# Shaping a minibinder against an acyl carrier protein

The target, an acyl carrier protein from Paenibacillus cellulosilyticus: MRLDQRYKQVLDKYVKVSKVEITGSESFQDLGIDSMSSINLLVELEELLGVEVAPELLTEDTFSSVGKLWDVFAGLLQQRSLNV

The starting 93-residue binder: MSEEEEKKKERERHDRAIEYFFILLERILEKEVEDEEQYEEAKKRLEEEVDELVDFIRENAPKPDLDELLRWIEEYAEELRERLEEKLRRVKQ

Here is the predicted structure of the unmutated complex.
Amino acid sequence: MRLDQRYKQVLDKYVKVSKVEITGSESFQDLGIDSMSSINLLVELEELLGVEVAPELLTEDTFSSVGKLWDVFAGLLQQRSLNV
Amino acid sequence: MSEEEEKKKERERHDRAIEYFFILLERILEKEVEDEEQYEEAKKRLEEEVDELVDFIRENAPKPDLDELLRWIEEYAEELRERLEEKLRRVKQ
Repeated sequence: MRLDQRYKQVLDKYVKVSKVEITGSESFQDLGIDSMSSINLLVELEELLGVEVAPELLTEDTFSSVGKLWDVFAGLLQQRSLNV
Repeated sequence: MSEEEEKKKERERHDRAIEYFFILLERILEKEVEDEEQYEEAKKRLEEEVDELVDFIRENAPKPDLDELLRWIEEYAEELRERLEEKLRRVKQ
């Protein structure tokens, strides 16, 4: 799976390990990203993409992998596109 | 954008991240506490997460805001501690 380029650009600011390819199945812990850093990453992504993550989507499952977090944002972007 | 507007946006980002952190922390703490061992594990988790938040604020908050933000965090963390203790009291009756 290839990561969205905007997500990759933000994610690269937070990654603390050498990894040649990030596929989306990694946990944030695997990448050296702690709880607070992953939340800060989420907020930065909200600002970049112009969307807001609703409180019910702020769950442990959302942060269980790099791909899971992106799935939330991809859904928000699709919803915004359908409503325009 | 002026310097004042940029500082306001940065403050809003930190406030939002803190709010999200506590939402997630409350959901983690909503797990059942059935005995003292689970209580101690939950308390340890709470204190570790609060320490991470304090470190984030010390590292990233503008200096004029630091004391107020840390006071807010400690007050809210104390509320969470009390809620966790109440869960244990309910189990023991």

The site is mostly helical. Target Met36, Ile39, Leu42, Val43, Leu58 and Phe63 form a hydrophobic patch, bordered by acidic Asp34, Glu46, Glu47 and Glu60. The binder meets it with helices 1 and 2. Every structure and outcome here is computed, and nothing has been measured. Each variant makes its changes in the best binder design so far.

## The two contact helices

Q: Binder Arg45 forms a salt bridge with target Glu60, and binder Phe56 rests on target Met36 and Asn40. With Arg45→Asp and Phe56→Ala, how does predicted affinity compare with the start?

A: It is far lower, and no reliable binding arrangement emerges. Aspartate may repel target Glu60, while alanine probably leaves Met36 exposed.

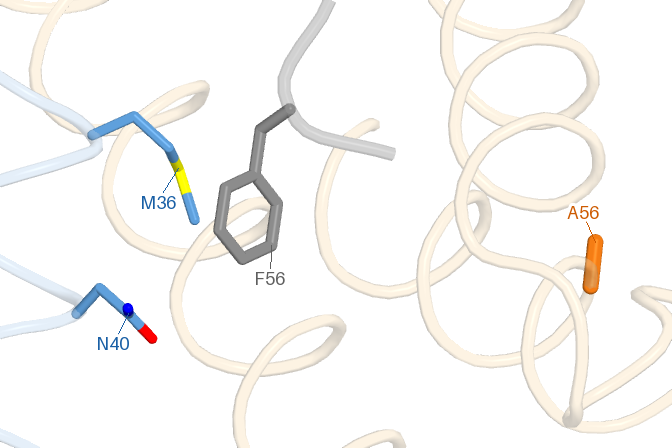
Phe56→Ala beside target Met36 and Asn40, overlaid on the earlier pose, with the old side chain gray, the new orange and target residues blue. Only one of the repeated predictions is pictured each time, with dashes for its possible hydrogen bonds; a bond that most other predictions lack is treated as absent in the text.

Q: Binder Leu24 touches target Ile39, Leu58, Thr59 and Phe63. Binder Arg27 hydrogen-bonds to the target backbone at Pro55 and Leu58, and binder Glu52 sits against the like-charged target Asp34. What do Leu24→Ala, Arg27→Asn and Glu52→Ile do to predicted binding?

A: They leave it about unchanged and are not kept. Alanine and asparagine hold only target Leu58, and isoleucine grazes target Asp34, Ser35 and Met36. Relief of charge repulsion may offset the lost contacts.

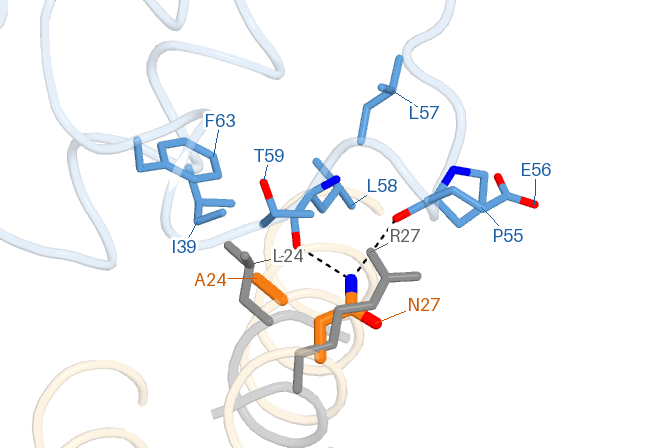
Leu24→Ala and Arg27→Asn near target Ile39, Pro55, Leu58, Thr59 and Phe63.

Q: Would Arg45→Leu and Phe56→Met, replacing the binder's partners for target Glu60, Met36 and Asn40, be predicted to bind less well?

A: Yes, far less well, again without a dependable pose. Leucine cannot form a salt bridge, and flexible methionine may be a poor substitute for a flat ring.

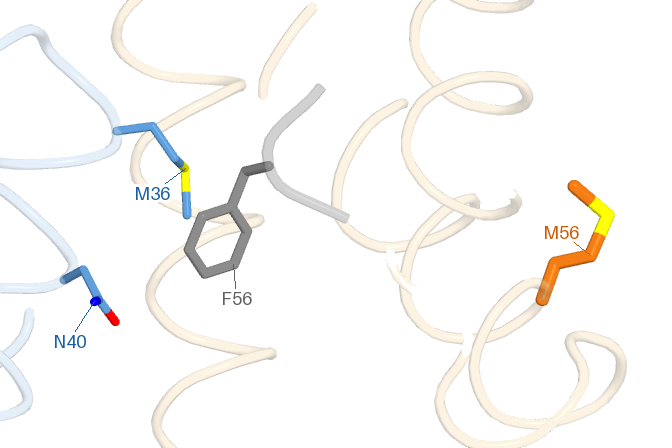
Phe56→Met beside target Met36 and Asn40, overlaid on the earlier pose.

Q: Binder Phe21 lies on target Met36 and Ile39, while binder Arg27 holds the target backbone. Imagine Phe21→Leu with Arg27→Asn: how does predicted affinity compare?

A: It is much lower. Leucine keeps both partners and asparagine bonds only to target Leu58, while binder Leu24 loses target Thr59 and binder Leu53 loses target Met36. Since Arg27→Asn was tolerated in other company, the missing ring is the likelier cause.

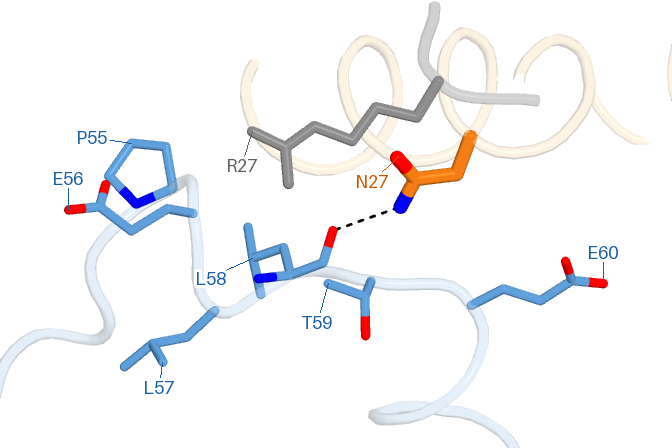
Arg27→Asn beside the target stretch from Pro55 to Glu60.

## Around target Met36 and Ile39

Q: Binder Ala17 only brushes target Met36, Ile39, Asn40 and Val43, and binder Glu52 still faces target Asp34. What do Ala17→Val and Glu52→Ile do to predicted binding?

A: They enhance it, making this the best design so far. Valine settles against target Ile39, Asn40 and Val43, and isoleucine against target Met36. Filling a gap and removing a repulsion could both help.

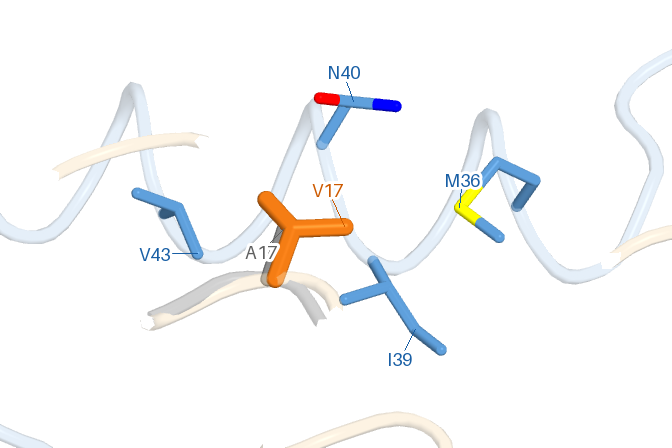
Ala17→Val among target Met36, Ile39, Asn40 and Val43.

Q: Binder Ile28 now skims target Glu60, and binder Leu53 skims target Met36. Would Ile28→Glu with Leu53→Tyr be predicted to bind less well?

A: Yes. Tyrosine reaches target Met36, but glutamate finds no lasting partner and binder Arg45 loses its salt bridge. An acid near target Glu60, or the bulk of tyrosine, may unsettle the fit.

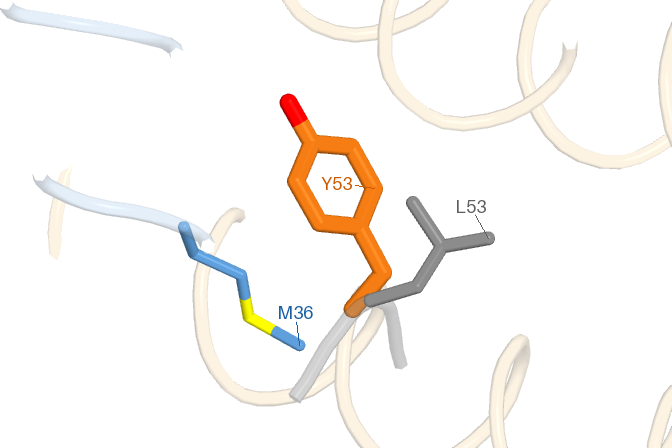
Leu53→Tyr beside target Met36.

Q: Binder Val17 contacts target Ile39, Asn40 and Val43, while binder Leu53 hardly reaches target Met36. How does predicted affinity compare after Val17→Ile and Leu53→Ile?

A: It is lower. Binder Ile17 loses target Asn40, and binder Ile53 gains nothing. Position 17 may lack room for the extra carbon.

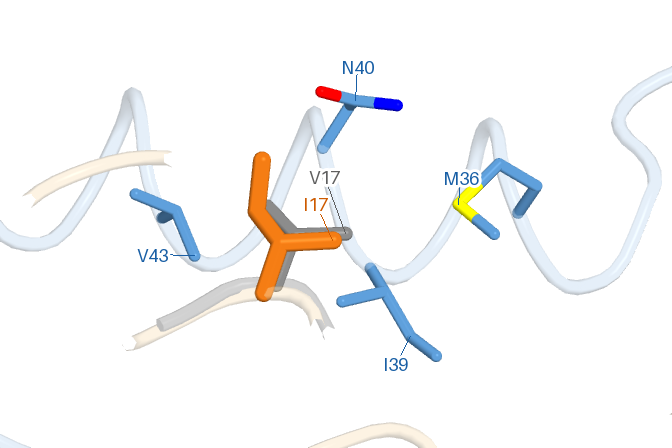
Val17→Ile among target Met36, Ile39, Asn40 and Val43.

## Along the face of helix 1

Q: Binder Leu24 covers target Ile39, Thr59 and Phe63, and binder Arg27 bonds to the target backbone at Pro55 and Leu58. What do Leu24→Lys and Arg27→Gln do to predicted binding?

A: They impair it. Lysine loses target Thr59, and glutamine misses the bond to target Pro55. Placing a charge against hydrophobic side chains is probably costly.

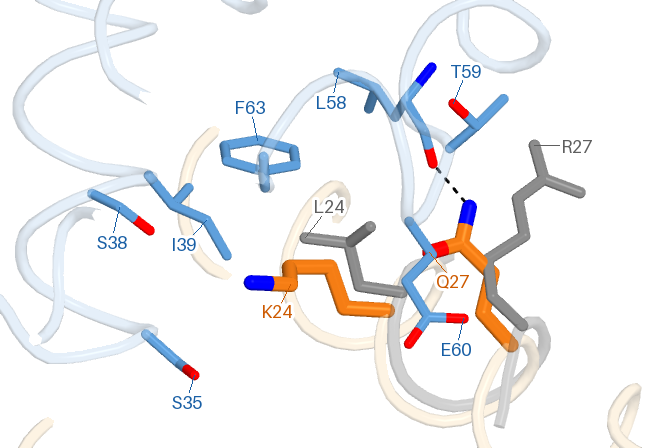
Leu24→Lys and Arg27→Gln near target Ile39, Leu58, Thr59 and Phe63.

Q: Binder Arg13 touches target Val43 and pairs with Glu47, while binder Phe21 covers target Ser35, Met36 and Ile39. Would Arg13→Lys with Phe21→Tyr be predicted to bind less well?

A: Yes. Tyrosine keeps the ring's partners, but binder Lys13 and Arg16 both go without their bridges to target Glu47. That loss, or a partly buried tyrosine hydroxyl, may be responsible.

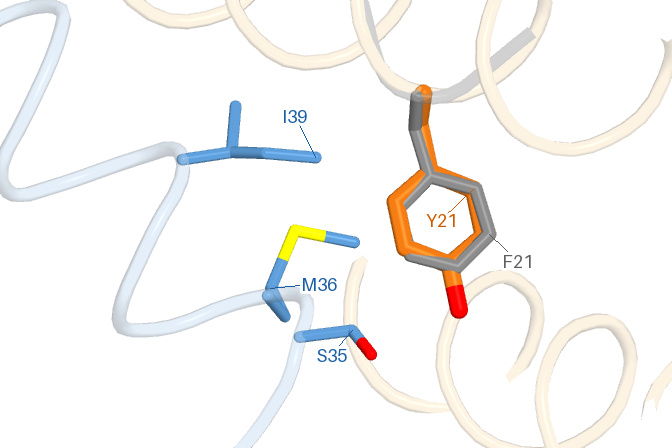
Phe21→Tyr against target Ser35, Met36 and Ile39.

Q: Binder Arg16 pairs with target Glu46 and Glu47. Binder Tyr20 spans target Ile39, Leu42, Val43 and Leu58 and hydrogen-bonds to Glu46, next to binder Phe21 on target Met36. Imagine Arg16→Tyr, Tyr20→Asn and Phe21→Val: how does predicted affinity compare?

A: It is far lower, with no convincing pose. Losing a positive charge and two central rings together probably removes too much of the interface.

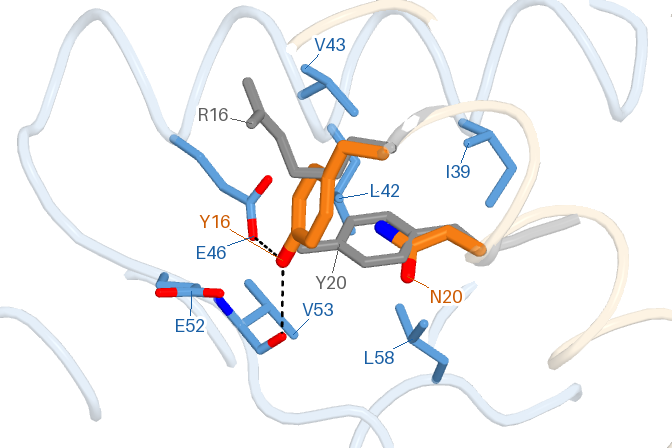
Tyr20→Asn and Arg16→Tyr near target Ile39, Leu42, Val43, Glu46 and Leu58.

## The hydrophobic center and its surroundings

Q: Binder Leu53 makes only glancing contact with target Met36, and binder Arg71, in helix 3, has no steady target partner. What do Leu53→Ala and Arg71→Glu do to predicted binding?

A: They enhance it greatly, and both are carried forward. Binder Ala53 and Val17 now meet target Met36, binder Ile28 reaches target Glu60, and binder Ile52 meets target Asp34. Alanine may let the helices sit closer, though an indirect effect of binder Glu71, still off the interface, is possible. Binder Arg45 loses its salt bridge, which suggests that Phe56 mattered more when those two changed together.

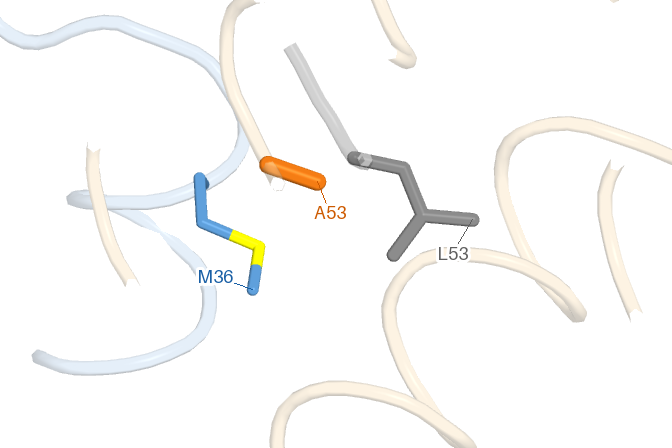
Leu53→Ala beside target Met36.

Q: Binder Val17 sits among target Met36, Ile39, Asn40 and Val43, binder Leu24 on target Thr59 and Phe63, and binder Ile52 on target Asp34. Would Val17→Glu, Leu24→Lys and Ile52→Tyr be predicted to bind less well?

A: Yes, much less well, and the binder docks differently. Lysine pairs with target Glu46 and Glu52, tyrosine lands on target Pro55, and the new glutamate grazes target Pro55 and Leu58. Charges on the binder's hydrophobic face probably disfavor the original pose.

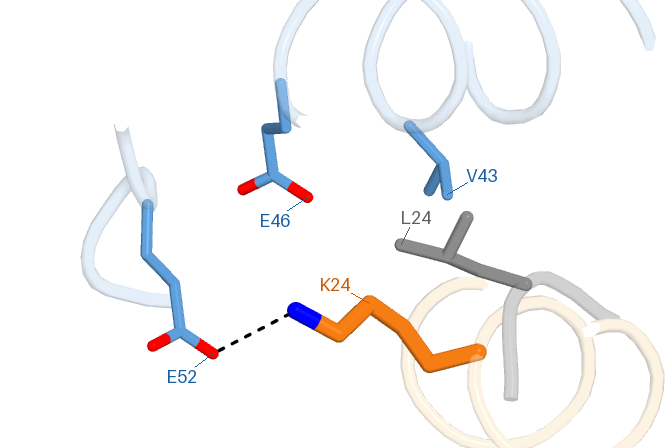
Leu24→Lys with target Val43, Glu46 and Glu52, the old binder overlaid on the new pose.

Q: Binder Tyr20 stretches from the target's hydrophobic patch to its Glu46, and binder Phe21 covers target Ser35, Met36 and Ile39. How does predicted affinity compare after Tyr20→Lys and Phe21→Ile?

A: It is far lower. Lysine keeps target Leu42, Val43 and Leu58 and forms a salt bridge with Glu46, but isoleucine scarcely reaches target Ile39. The lost cover at position 21 looks the likelier cause.

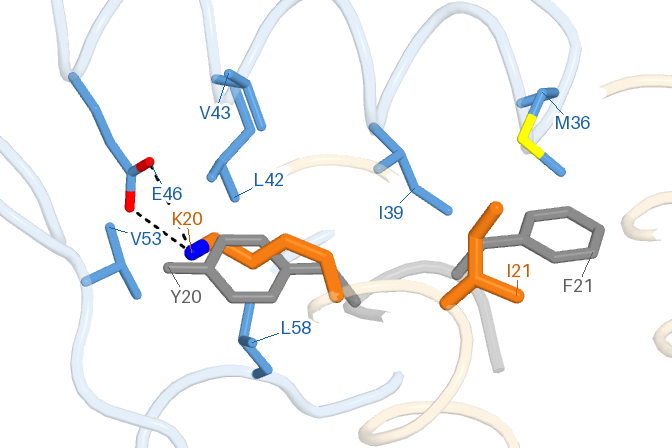
Tyr20→Lys and Phe21→Ile near target Met36, Ile39, Val43, Glu46 and Leu58.

Q: Binder Phe21 and Ile57 both touch target Met36, and binder Arg27 holds the target backbone. What do Phe21→Gln, Arg27→Thr and Ile57→Trp do to predicted binding?

A: They impair it severely. Tryptophan stays on target Met36, but glutamine gives up target Ser35 and Ile39, and threonine loses the backbone bonds. Both losses plausibly contribute.

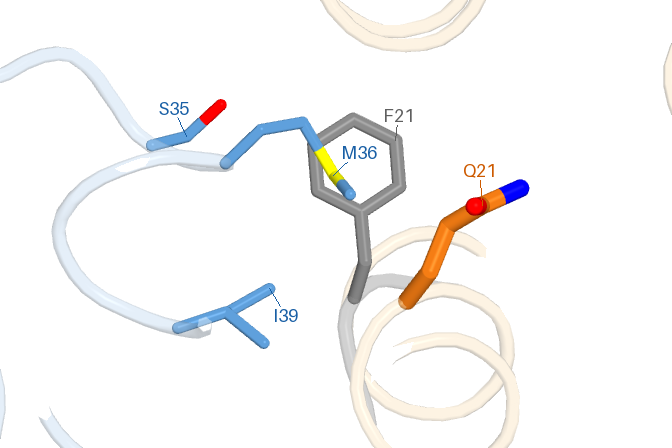
Phe21→Gln beside target Ser35, Met36 and Ile39.

## The edges of the site

Q: Binder Arg13 hydrogen-bonds to target Asn40, touches Val43 and pairs with Glu47. Binder Glu34, in a loop, has no regular target contact. Would Arg13→Trp with Glu34→Lys be predicted to bind less well?

A: Yes, by a wide margin. Tryptophan lies on target Asn40 and Val43 without either polar bond, lysine finds no partner, and binder Ile57 leaves target Met36. These contacts do not reveal which change costs more.

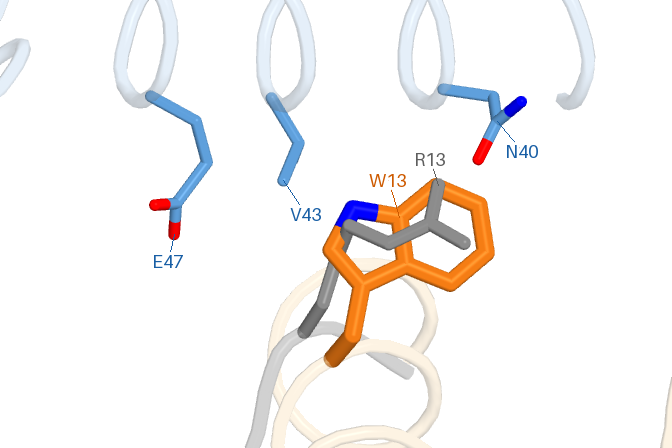
Arg13→Trp near target Asn40, Val43 and Glu47.

Q: Binder Arg13 reaches target Asn40, Val43 and Glu47, binder Tyr20 links the hydrophobic patch to target Glu46, and binder Trp72 has no steady target partner. Imagine Arg13→Trp, Tyr20→Lys and Trp72→Leu: how does predicted affinity compare?

A: It is higher, and all three are kept. This time binder Trp13 hydrogen-bonds to target Asn40 and lies across Val43, Glu44 and Glu47. Binder Lys20 runs along target Leu42, Val43 and Leu58 to pair with Glu46, likely suiting this boundary between hydrophobic and acidic surface. Binder Leu72 stays off the interface. Trp13 and Lys20 each appeared in a poorer variant, so their effects seem to depend on the accompanying changes.

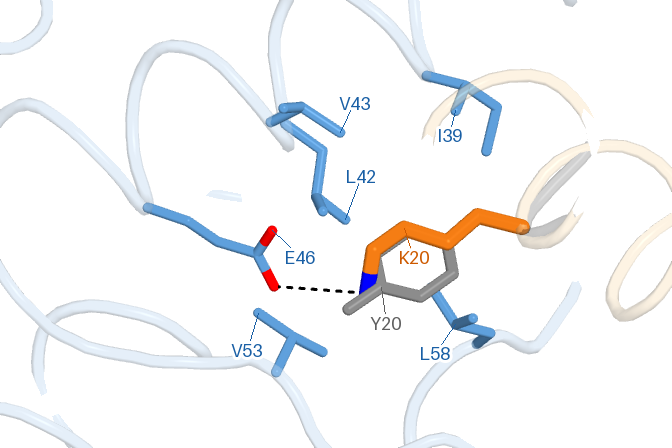
Tyr20→Lys near target Leu42, Val43, Glu46 and Leu58.

Q: Binder Ile18 brushes target Met36, and binder Ile57 rests against it. What do Ile18→Tyr and Ile57→Met do to predicted binding?

A: They weaken it sharply. Tyrosine gets no closer, and binder Met57 and Ala53 both lose target Met36. The looser fit probably outweighs the return of binder Arg45's salt bridge.

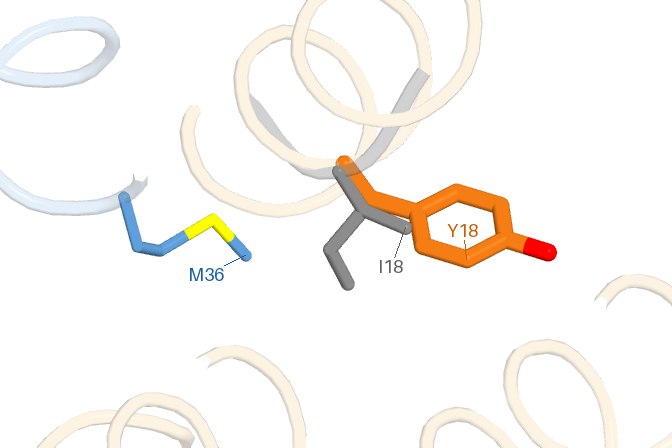
Ile18→Tyr beside target Met36.

## What the target wants

The best design carries Arg13→Trp, Ala17→Val, Tyr20→Lys, Glu52→Ile, Leu53→Ala, Arg71→Glu and Trp72→Leu. It is predicted to bind far better than the start, with a confidently modelled interface.

Its sequence: MSEEEEKKKEREWHDRVIEKFFILLERILEKEVEDEEQYEEAKKRLEEEVDIAVDFIRENAPKPDLDELLELIEEYAEELRERLEEKLRRVKQ

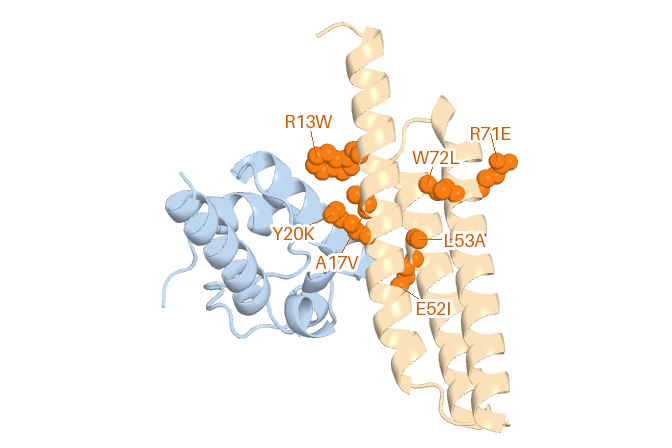
The final complex, with the target pale blue, the binder pale orange and the changed side chains as orange spheres.

Because the changes came in groups, preferences at single positions are inferences. The predictions favor a close hydrophobic fit around target Met36 and Ile39, from binder Val17, Phe21, Ala53, Phe56 and Ile57. Size matters here: every variant replacing Phe21 or Phe56 fares worse, while position 53 seems to suit a small side chain. Binder Ile23 and Leu24 extend the cover to target Leu58 and Phe63.

At the rim, the predictions favor long, positive side chains, with binder Arg16 and Lys20 facing target Glu46 and Glu47 and binder Arg27 reaching the target backbone. Position 13 can take a broad tryptophan, and position 52 appears to suit an uncharged residue beside target Asp34. They disfavor charges at binder positions 17 and 24, extra bulk at 53, and any loosening of the fit around target Met36.